# A minibinder against competence protein CoiA-like protein

The starting design is an 89-residue minibinder that meets its target, competence protein CoiA-like protein (possibly a single domain of it), with a loop, strands and helices.

Target sequence: MAVAERERFYECEVKRRRVRATGGYEPFWKVKTIAEALEDNDTEFRCKSCGGAVKLFKRRSEDGPATHIEHKLKSDSEYCAEGLYFLKATDGRQPRPSSSPVH

Starting binder sequence: GEEEDILIEFIVILNGKEHGFGMFSDVVDEEPFEIFALYFFKEIFKNVKDKKLRKKYKKKFIKLVKKKLKKIKKLGLKPDEPIILNFDN

The predicted pose of the binder on its target:
């Protein structure tokens, strides 16, 4: 449980395409670690918990901050279970999906 | 408004290396501003071990971030490039 929670803090969804059973292509969202998404050169991201837009901050030095994500919208940071503002809040607020999800 | 509270990106240049982080300009006038700024300071400056230099950098970092965010909030700016904070002078 604790290990799974640590791993999920550094995951996101990336948009990929797959072949439909009936032919043609369809988009879908795939969960990856942030490191995998960067290695694969994925360009379309959202938070796996709330669906909101995120910015990926890549580690720039061996001793620098770990690669991480931050929500682009303050309301998502305030009310997503993985949001920085949510994690610092002390008022007992309930997490919710983004009101402006990435599709 | 909610749709206009976008993440403001910063890049700290320290010892020739770049360290990115983001903060919202609305937080600058709220009590938790220093909590969030210190969170990023701790992560970015963790290898500055000299206590006197670390205290100097902490004061400079908080002052610069606050100054930039206050200007962005006051003028309603929406920067599309990261704000550079250079500590290597």
């Amino acid at each position: 449980m604790a290990v799974a929670e640590r791993e999920r803090f550094y995951e996101c969804e990336v948009k990929r395409r797959r072949v439909r059973a009936t032919g043609g292509y369809e988009p879908f969202w795939k969960v990856k670690t942030i490191a995998e998404a960067l290695e694969d050169n994925d360009t379309e991201f959202r938070c796996k918990s709330c669906g909101g837009a995120v910015k990926l901050f890549k580690r720039r030095s061996e001793d620098g901050p770990a690669t991480h994500i931050e929500h682009k919208l303050k309301s998502d940071s305030e009310y997503c279970a993985e949001g920085l503002y949510f994690l610092k809040a002390t008022d007992g607020r309930q997490p919710r999906p983004s009101s402006s999800p990435v599709h | 408004g909610e749709e206009e509270d976008i993440l403001i990106e910063f890049i700290v240049i320290l010892n020739g290396k770049e360290h990115g982080f983001g903060m919202f300009s609305d937080v600058v006038d709220e009590e938790p501003f220093e909590i969030f700024a210190l969170y990023f300071f701790k992560e970015i400056f963790k290898n500055v071990k000299d206590k006197k230099l670390r205290k100097k950098y902490k004061k400079k970092f908080i002052k610069l971030v606050k100054k930039k965010l206050k200007k962005i909030k006051k003028l309603g700016l929406k920067p599309d490039e990261p704000i550079i904070l250079n500590f290597d002078n």

Every structure here is modelled, and each effect on binding is a computational judgment of the interface, with nothing measured.

The binder's N-terminal loop forms backbone hydrogen bonds with target Lys72 and Lys74, and binder Gly22 makes another with target Glu70. Binder Phe24 lies against target Lys72, Leu73, Lys74, Ser77 and Tyr85, while binder Phe36 and Phe40 cover target Leu84. Salt bridges join binder Glu9, Glu18 and Glu30 to target Lys55, Arg60 and Lys74, respectively.

Each round mutates the binder and compares it with the parent sequence, the best design up to that point.

## Round 1: positions 6 and 32

Our model suggests that glutamate in place of Ile6 and lysine in place of Pro32 enhance recognition of the target. Loop position 6 only grazes target Lys72 and Leu73 before and after, though an acid may suit this lysine-rich surface. In the second helix, Lys32 brushes target Lys88 and Ala89, where proline had no steady contact. Binder Glu4 also gains contact with target Leu73 and a hydrogen bond to Ser75. Both mutations enter the parent sequence.

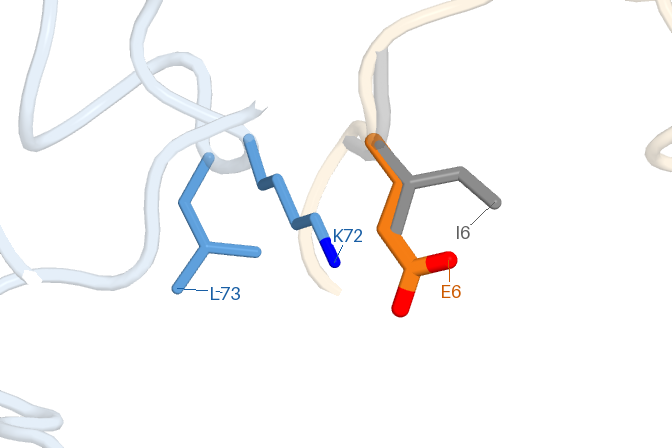
Glutamate in place of Ile6 near target Lys72 and Leu73, with the old side chain gray, the new one orange and target residues blue. Here and below, any dashes link polar atoms that lie close in one sampled model; only those that persist from model to model count as bonds in the text.

## Round 2: positions 17, 24 and 44

Once valine is in place of Lys17, tyrosine in place of Phe24 and alanine in place of Ile44, the binder is predicted to bind more tightly. Tyr24 keeps most of the old ring's packing and adds a hydrogen bond to the backbone of target His71, a plausible benefit of its hydroxyl. Val17 gives up a salt bridge to target Asp63, and Ala44 hardly reaches target Pro65. All three carry forward, their separate contributions unknown.

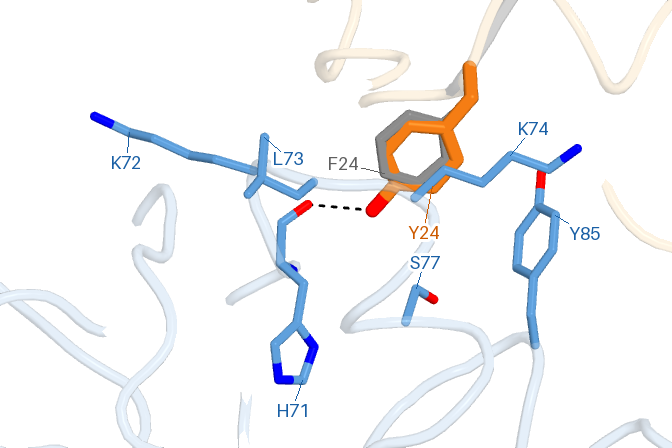
Tyrosine in place of Phe24, among target His71, Lys72, Leu73, Lys74, Ser77 and Tyr85.

## Round 3: positions 6, 36 and 43

With aspartate in place of Glu6, valine in place of Phe36 and isoleucine in place of Glu43, the binder is expected to bind more strongly. The N-terminal loop rearranges: Asp6 hydrogen-bonds to the backbones of target Lys72 and Lys74, replacing bonds from binder Leu7 and Asp5. Binder Glu3 and Asp5 now form salt bridges with target Lys72 and Lys55, respectively.

In the second helix, Val36 still covers target Leu84 and Tyr85 but no longer reaches Lys88. Ile43 offers target Pro65 a nonpolar partner, which may suit its ring. The parent sequence takes all three mutations.

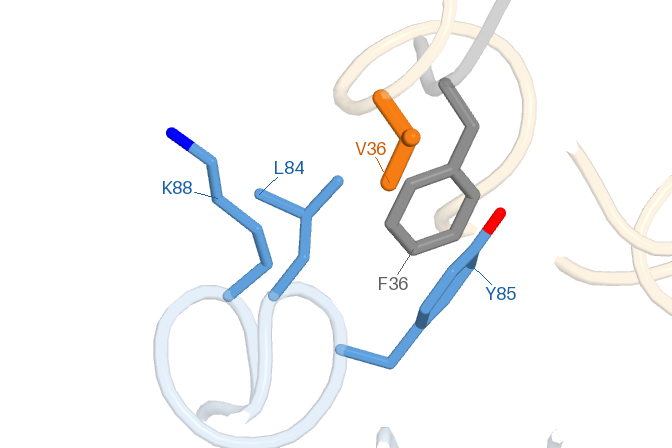
Valine in place of Phe36, beside target Leu84, Tyr85 and Lys88.

## Round 4: positions 7, 21 and 40

With phenylalanine in place of Leu7, methionine in place of Phe21 and arginine in place of Phe40, predicted engagement fades sharply. No reliable binding mode emerges. Binder Leu7 nestles among target Lys55, Phe57, Glu70, His71 and Lys72, where a ring may not fit. Arg40 would bring charge beside target Leu84, while binder Phe21 has little target contact to lose. The parent sequence stands.

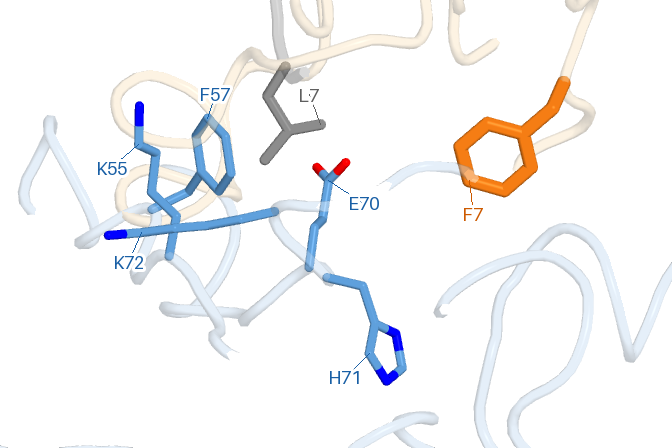
Phenylalanine in place of Leu7, overlaid on the parent's pose near target Lys55, Phe57 and Lys72.

## Round 5: positions 18 and 32

With phenylalanine in place of Glu18 and glutamate in place of Lys32, the modelled binder holds the target far less firmly. Its placement becomes uncertain. In the parent, binder Glu18 pairs with target Arg60 and binder Lys32 with target Glu78. Removing one salt bridge and turning the other into likely repulsion could explain the result. Neither mutation is kept.

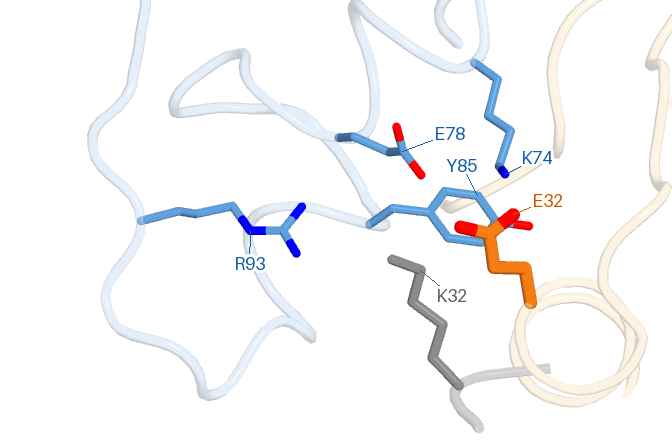
Glutamate in place of Lys32, overlaid on the parent's pose near target Lys74, Glu78, Tyr85 and Arg93.

## Round 6: positions 17, 20 and 24

Under lysine in place of Val17, valine in place of Gly20 and tryptophan in place of Tyr24, predicted binding is severely impaired. Lys17 regains its salt bridge to target Asp63, and Val20 rests on target Phe57 and Arg60. However, Trp24 lacks the hydrogen bond to target His71, and binder Glu3 and Asp5 lose their salt bridges. The added bulk may unsettle the N-terminal loop. The variant is dropped.

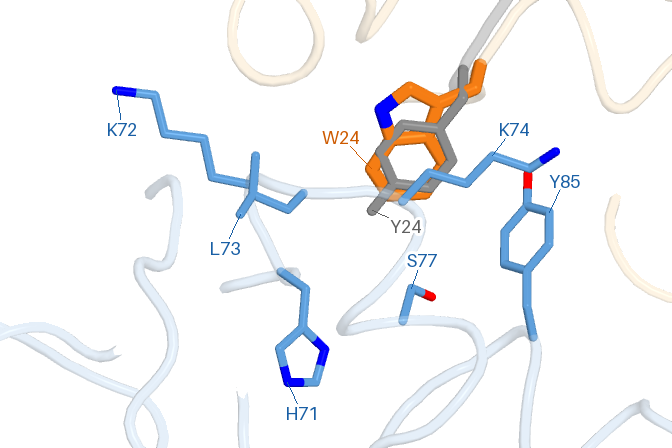
Tryptophan in place of Tyr24, among target His71, Lys72, Leu73, Lys74, Ser77 and Tyr85.

## Round 7: positions 5, 26 and 40

Our model suggests that serine in place of Asp5, histidine in place of Asp26 and tyrosine in place of Phe40 hinder recognition. Tyr40 adds a hydrogen bond to target Glu70, but Ser5 cannot form the salt bridge to target Lys55, and binder Val36 leaves target Leu84. His26 still touches target Lys74. Losing two acids beside lysines may outweigh the new bond. The parent sequence is unchanged.

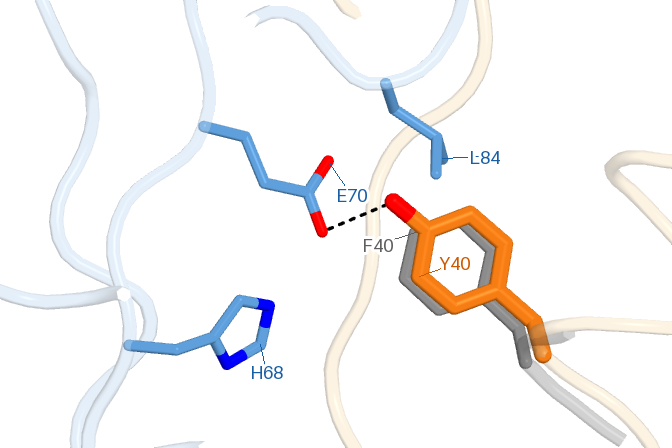
Tyrosine in place of Phe40, near target His68, Glu70 and Leu84.

## Round 8: positions 4, 21 and 23

Once isoleucine is in place of Glu4, tyrosine in place of Phe21 and asparagine in place of Met23, the binder is predicted to bind far more loosely. No dependable complex forms in the model. All three original residues only skim the target, so contacts do not explain this. Positions 21 and 23, on the second strand, might support the binder's own fold. None is retained.

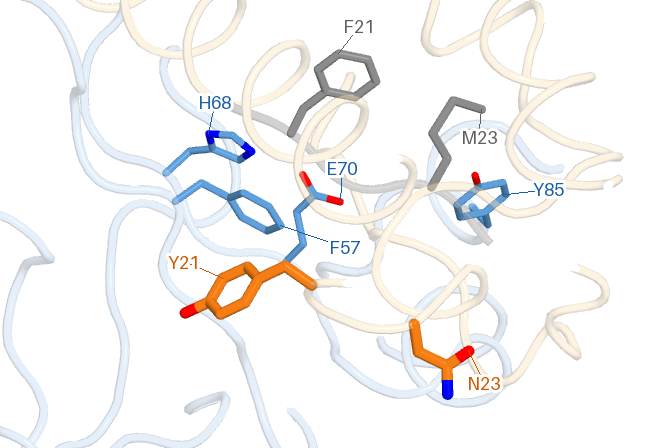
Tyrosine in place of Phe21 and asparagine in place of Met23, overlaid on the parent's pose near target Phe57, His68, Glu70 and Tyr85.

## Round 9: positions 11 and 17

With methionine in place of Ile11 and phenylalanine in place of Val17, the binder is expected to bind much less strongly. The model cannot place it with confidence. Binder Ile11 leans on target Arg60, and binder Val17 only brushes the target loop around Asp63. Both mutations remove branched residues that favor strands, but the cause is unclear. The parent sequence stays.

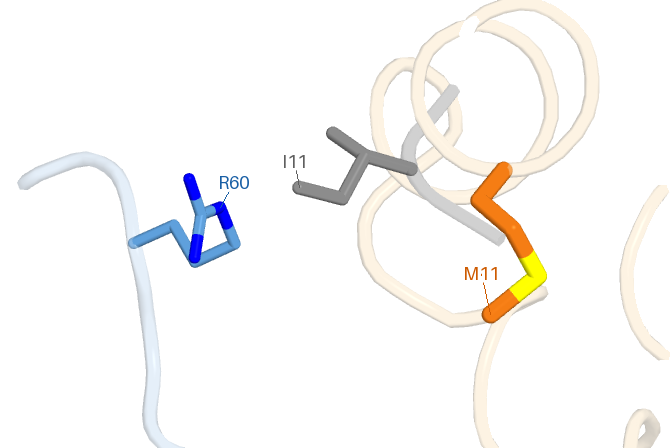
Methionine in place of Ile11, overlaid on the parent's pose beside target Arg60.

## Round 10: positions 4, 9 and 40

With lysine in place of Glu4, tyrosine in place of Glu9 and isoleucine in place of Phe40, predicted engagement remains about steady. Lys4 touches target Leu73, and Tyr9 lies against target Lys55 and Phe57. Lys55 loses its salt bridges to binder positions 5 and 9, and Ile40 has no steady target contact. Aromatic packing may compensate for these losses. With no clear gain, the parent sequence is kept.

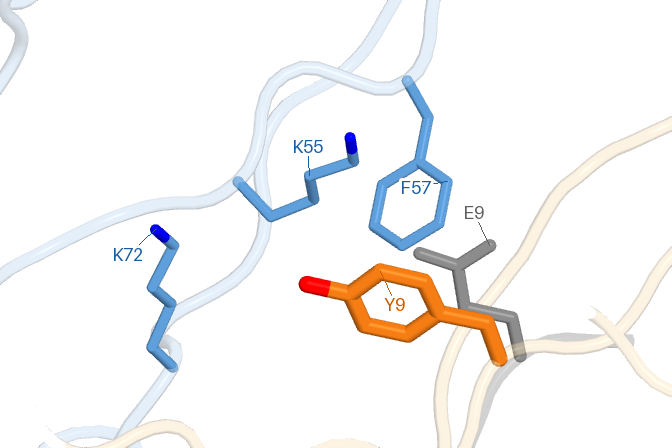
Tyrosine in place of Glu9, near target Lys55, Phe57 and Lys72.

## Round 11: positions 9, 24 and 30

With alanine in place of Glu9, tryptophan in place of Tyr24 and lysine in place of Glu30, the modelled binder holds the target far less firmly. Ala9 scarcely reaches target Lys55 or Phe57, and Lys30 sets a like charge beside target Lys74, formerly a salt-bridge partner. As in round 6, the hydrogen bond to target His71 disappears along with the salt bridges from binder Glu3 and Asp5. The variant is set aside.

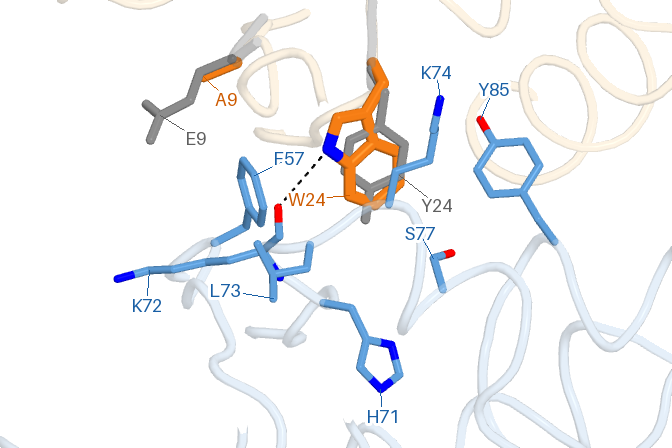
Tryptophan in place of Tyr24 and alanine in place of Glu9, with target residues including Phe57, His71 and Tyr85.

## Round 12: positions 7 and 24

Under proline in place of Leu7 and aspartate in place of Tyr24, predicted binding is heavily impaired, with no trustworthy placement. Both original residues pack broadly around target His71 and its neighbors. Proline would constrain the binder's loop, and aspartate lacks the ring that covers target Leu73 and Tyr85, so either could be responsible. Neither carries forward.

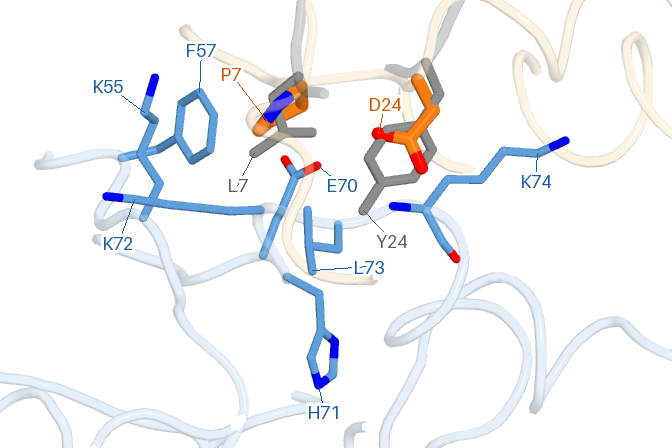
Aspartate in place of Tyr24 and proline in place of Leu7, overlaid on the parent's pose near target Phe57 and Glu70 through Lys74.

## Round 13: positions 17 and 36

Our model suggests that lysine in place of Val17 and tyrosine in place of Val36 greatly hinder recognition. Lys17 again pairs with target Asp63, while Tyr36 trades target Leu84 for Lys88. Binder Lys32 loses target Glu78 and Tyr85, and binder Glu3 loses target Lys72. The larger ring may disturb how the second helix sits. The parent sequence remains.

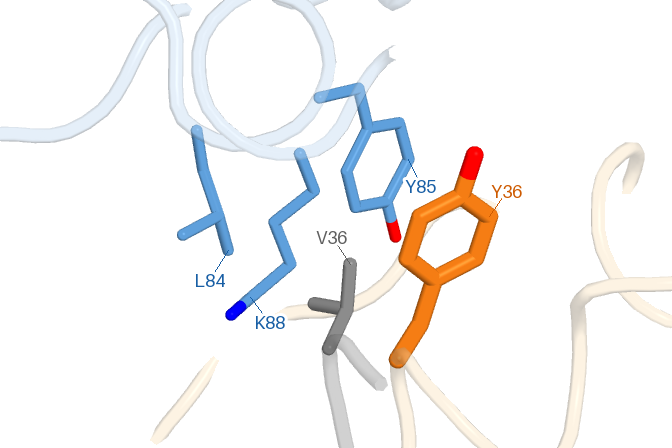
Tyrosine in place of Val36, beside target Leu84, Tyr85 and Lys88.

## Round 14: positions 3, 4 and 27

Once isoleucine is in place of Glu3, alanine in place of Glu4 and methionine in place of Val27, the binder is predicted to bind much more loosely. Ile3 and Ala4 settle on target Leu73, and Met27 stays on target Tyr85. The binder shifts, however, and the salt bridges from its positions 3 and 5 vanish. Nonpolar contact seems a poor substitute for charge at this terminus. The mutations are discarded.

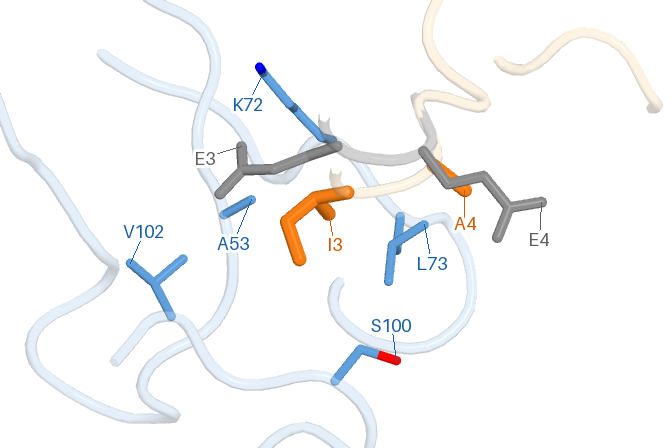
Isoleucine in place of Glu3 and alanine in place of Glu4, near target Ala53, Lys72, Leu73, Ser100 and Val102.

## Round 15: positions 22 and 36

With arginine in place of Gly22 and tyrosine in place of Val36, the binder is expected to bind far less strongly. The model finds no convincing arrangement. Binder Gly22 hydrogen-bonds through its backbone to target Glu70, an approach that may leave no room for a long side chain. Tyr36 also appeared in round 13, so arginine cannot be blamed alone. Neither is adopted.

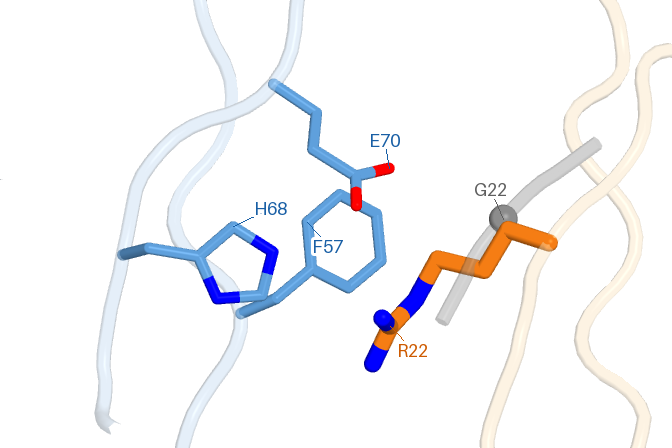
Arginine in place of Gly22, near target Phe57, His68 and Glu70.

## Round 16: positions 4, 19 and 35

With phenylalanine in place of Glu4, asparagine in place of His19 and phenylalanine in place of Ile35, predicted engagement fades steeply. The binder has no well-defined position. Its His19 had rested on target Pro65 and its Ile35 on target Lys88, while Glu4 made only glancing contact. Altered packing at either of the first two sites could matter, but the contacts single out neither. The parent sequence holds.

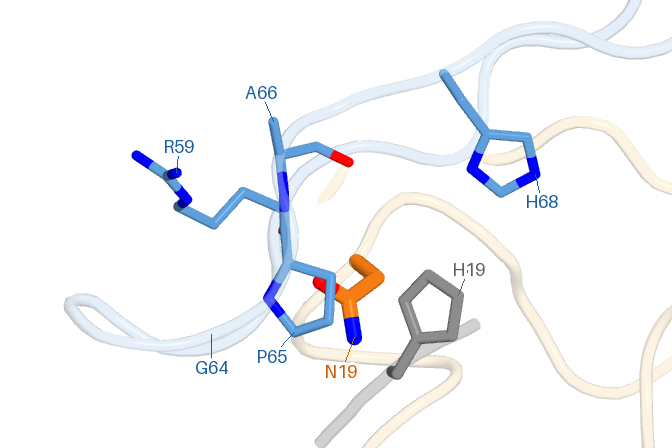
Asparagine in place of His19, overlaid on the parent's pose near target Arg59, Pro65 and His68.

## Round 17: positions 6, 20 and 23

With glutamate in place of Asp6, valine in place of Gly20 and phenylalanine in place of Met23, the modelled binder holds the target much less firmly. Val20 reaches target Phe57 and Arg8, and Phe23 makes no steady contact. The backbone bond to target Lys72 passes from binder position 6 back to Leu7, and binder Glu3 and Asp5 lose their salt bridges. This appears to undo the loop arrangement from round 3. The variant is not kept.

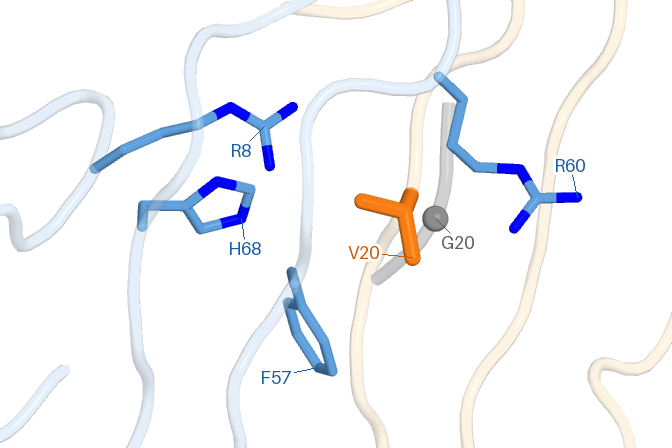
Valine in place of Gly20, near target Arg8, Phe57, Arg60 and His68.

## The final design

The best design comes from round 3, with a confidently modelled interface and far better predicted binding than the start. It carries Asp6, Val17, Tyr24, Lys32, Val36, Ile43 and Ala44.

Final binder sequence: GEEEDDLIEFIVILNGVEHGFGMYSDVVDEEKFEIVALYFFKIAFKNVKDKKLRKKYKKKFIKLVKKKLKKIKKLGLKPDEPIILNFDN

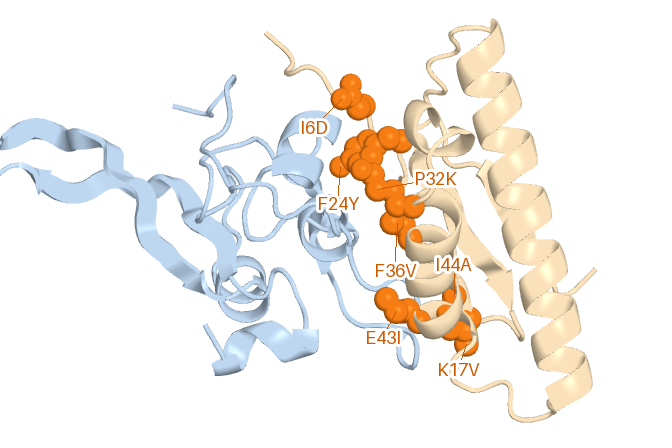
The final complex, with the target pale blue, the binder pale orange and side chains that differ from the start as orange spheres.

## What this target wants

The predictions favor an acidic N-terminal loop on the binder, with Glu3 and Asp5 facing target Lys72 and Lys55, and Asp6 bonding to the target backbone. They favor leucine at binder position 7 and tyrosine at 24, which both packs and hydrogen-bonds. Compact nonpolar residues suit binder position 36, over target Leu84 and Tyr85, and position 43, over target Pro65. At the edges, binder Glu18, Glu30 and Lys32 complement target Arg60, Lys74 and Glu78.

Binder positions 4, 9 and 40 tolerate some change, at least in combination. The predictions argue against bulk at binder glycines 20 and 22, tryptophan at 24, tyrosine at 36 and charge reversal at 30 or 32. Because mutations always came in groups, these preferences are inferences about combinations. Across them, extra local contact tends not to help when the N-terminal loop loses its hold.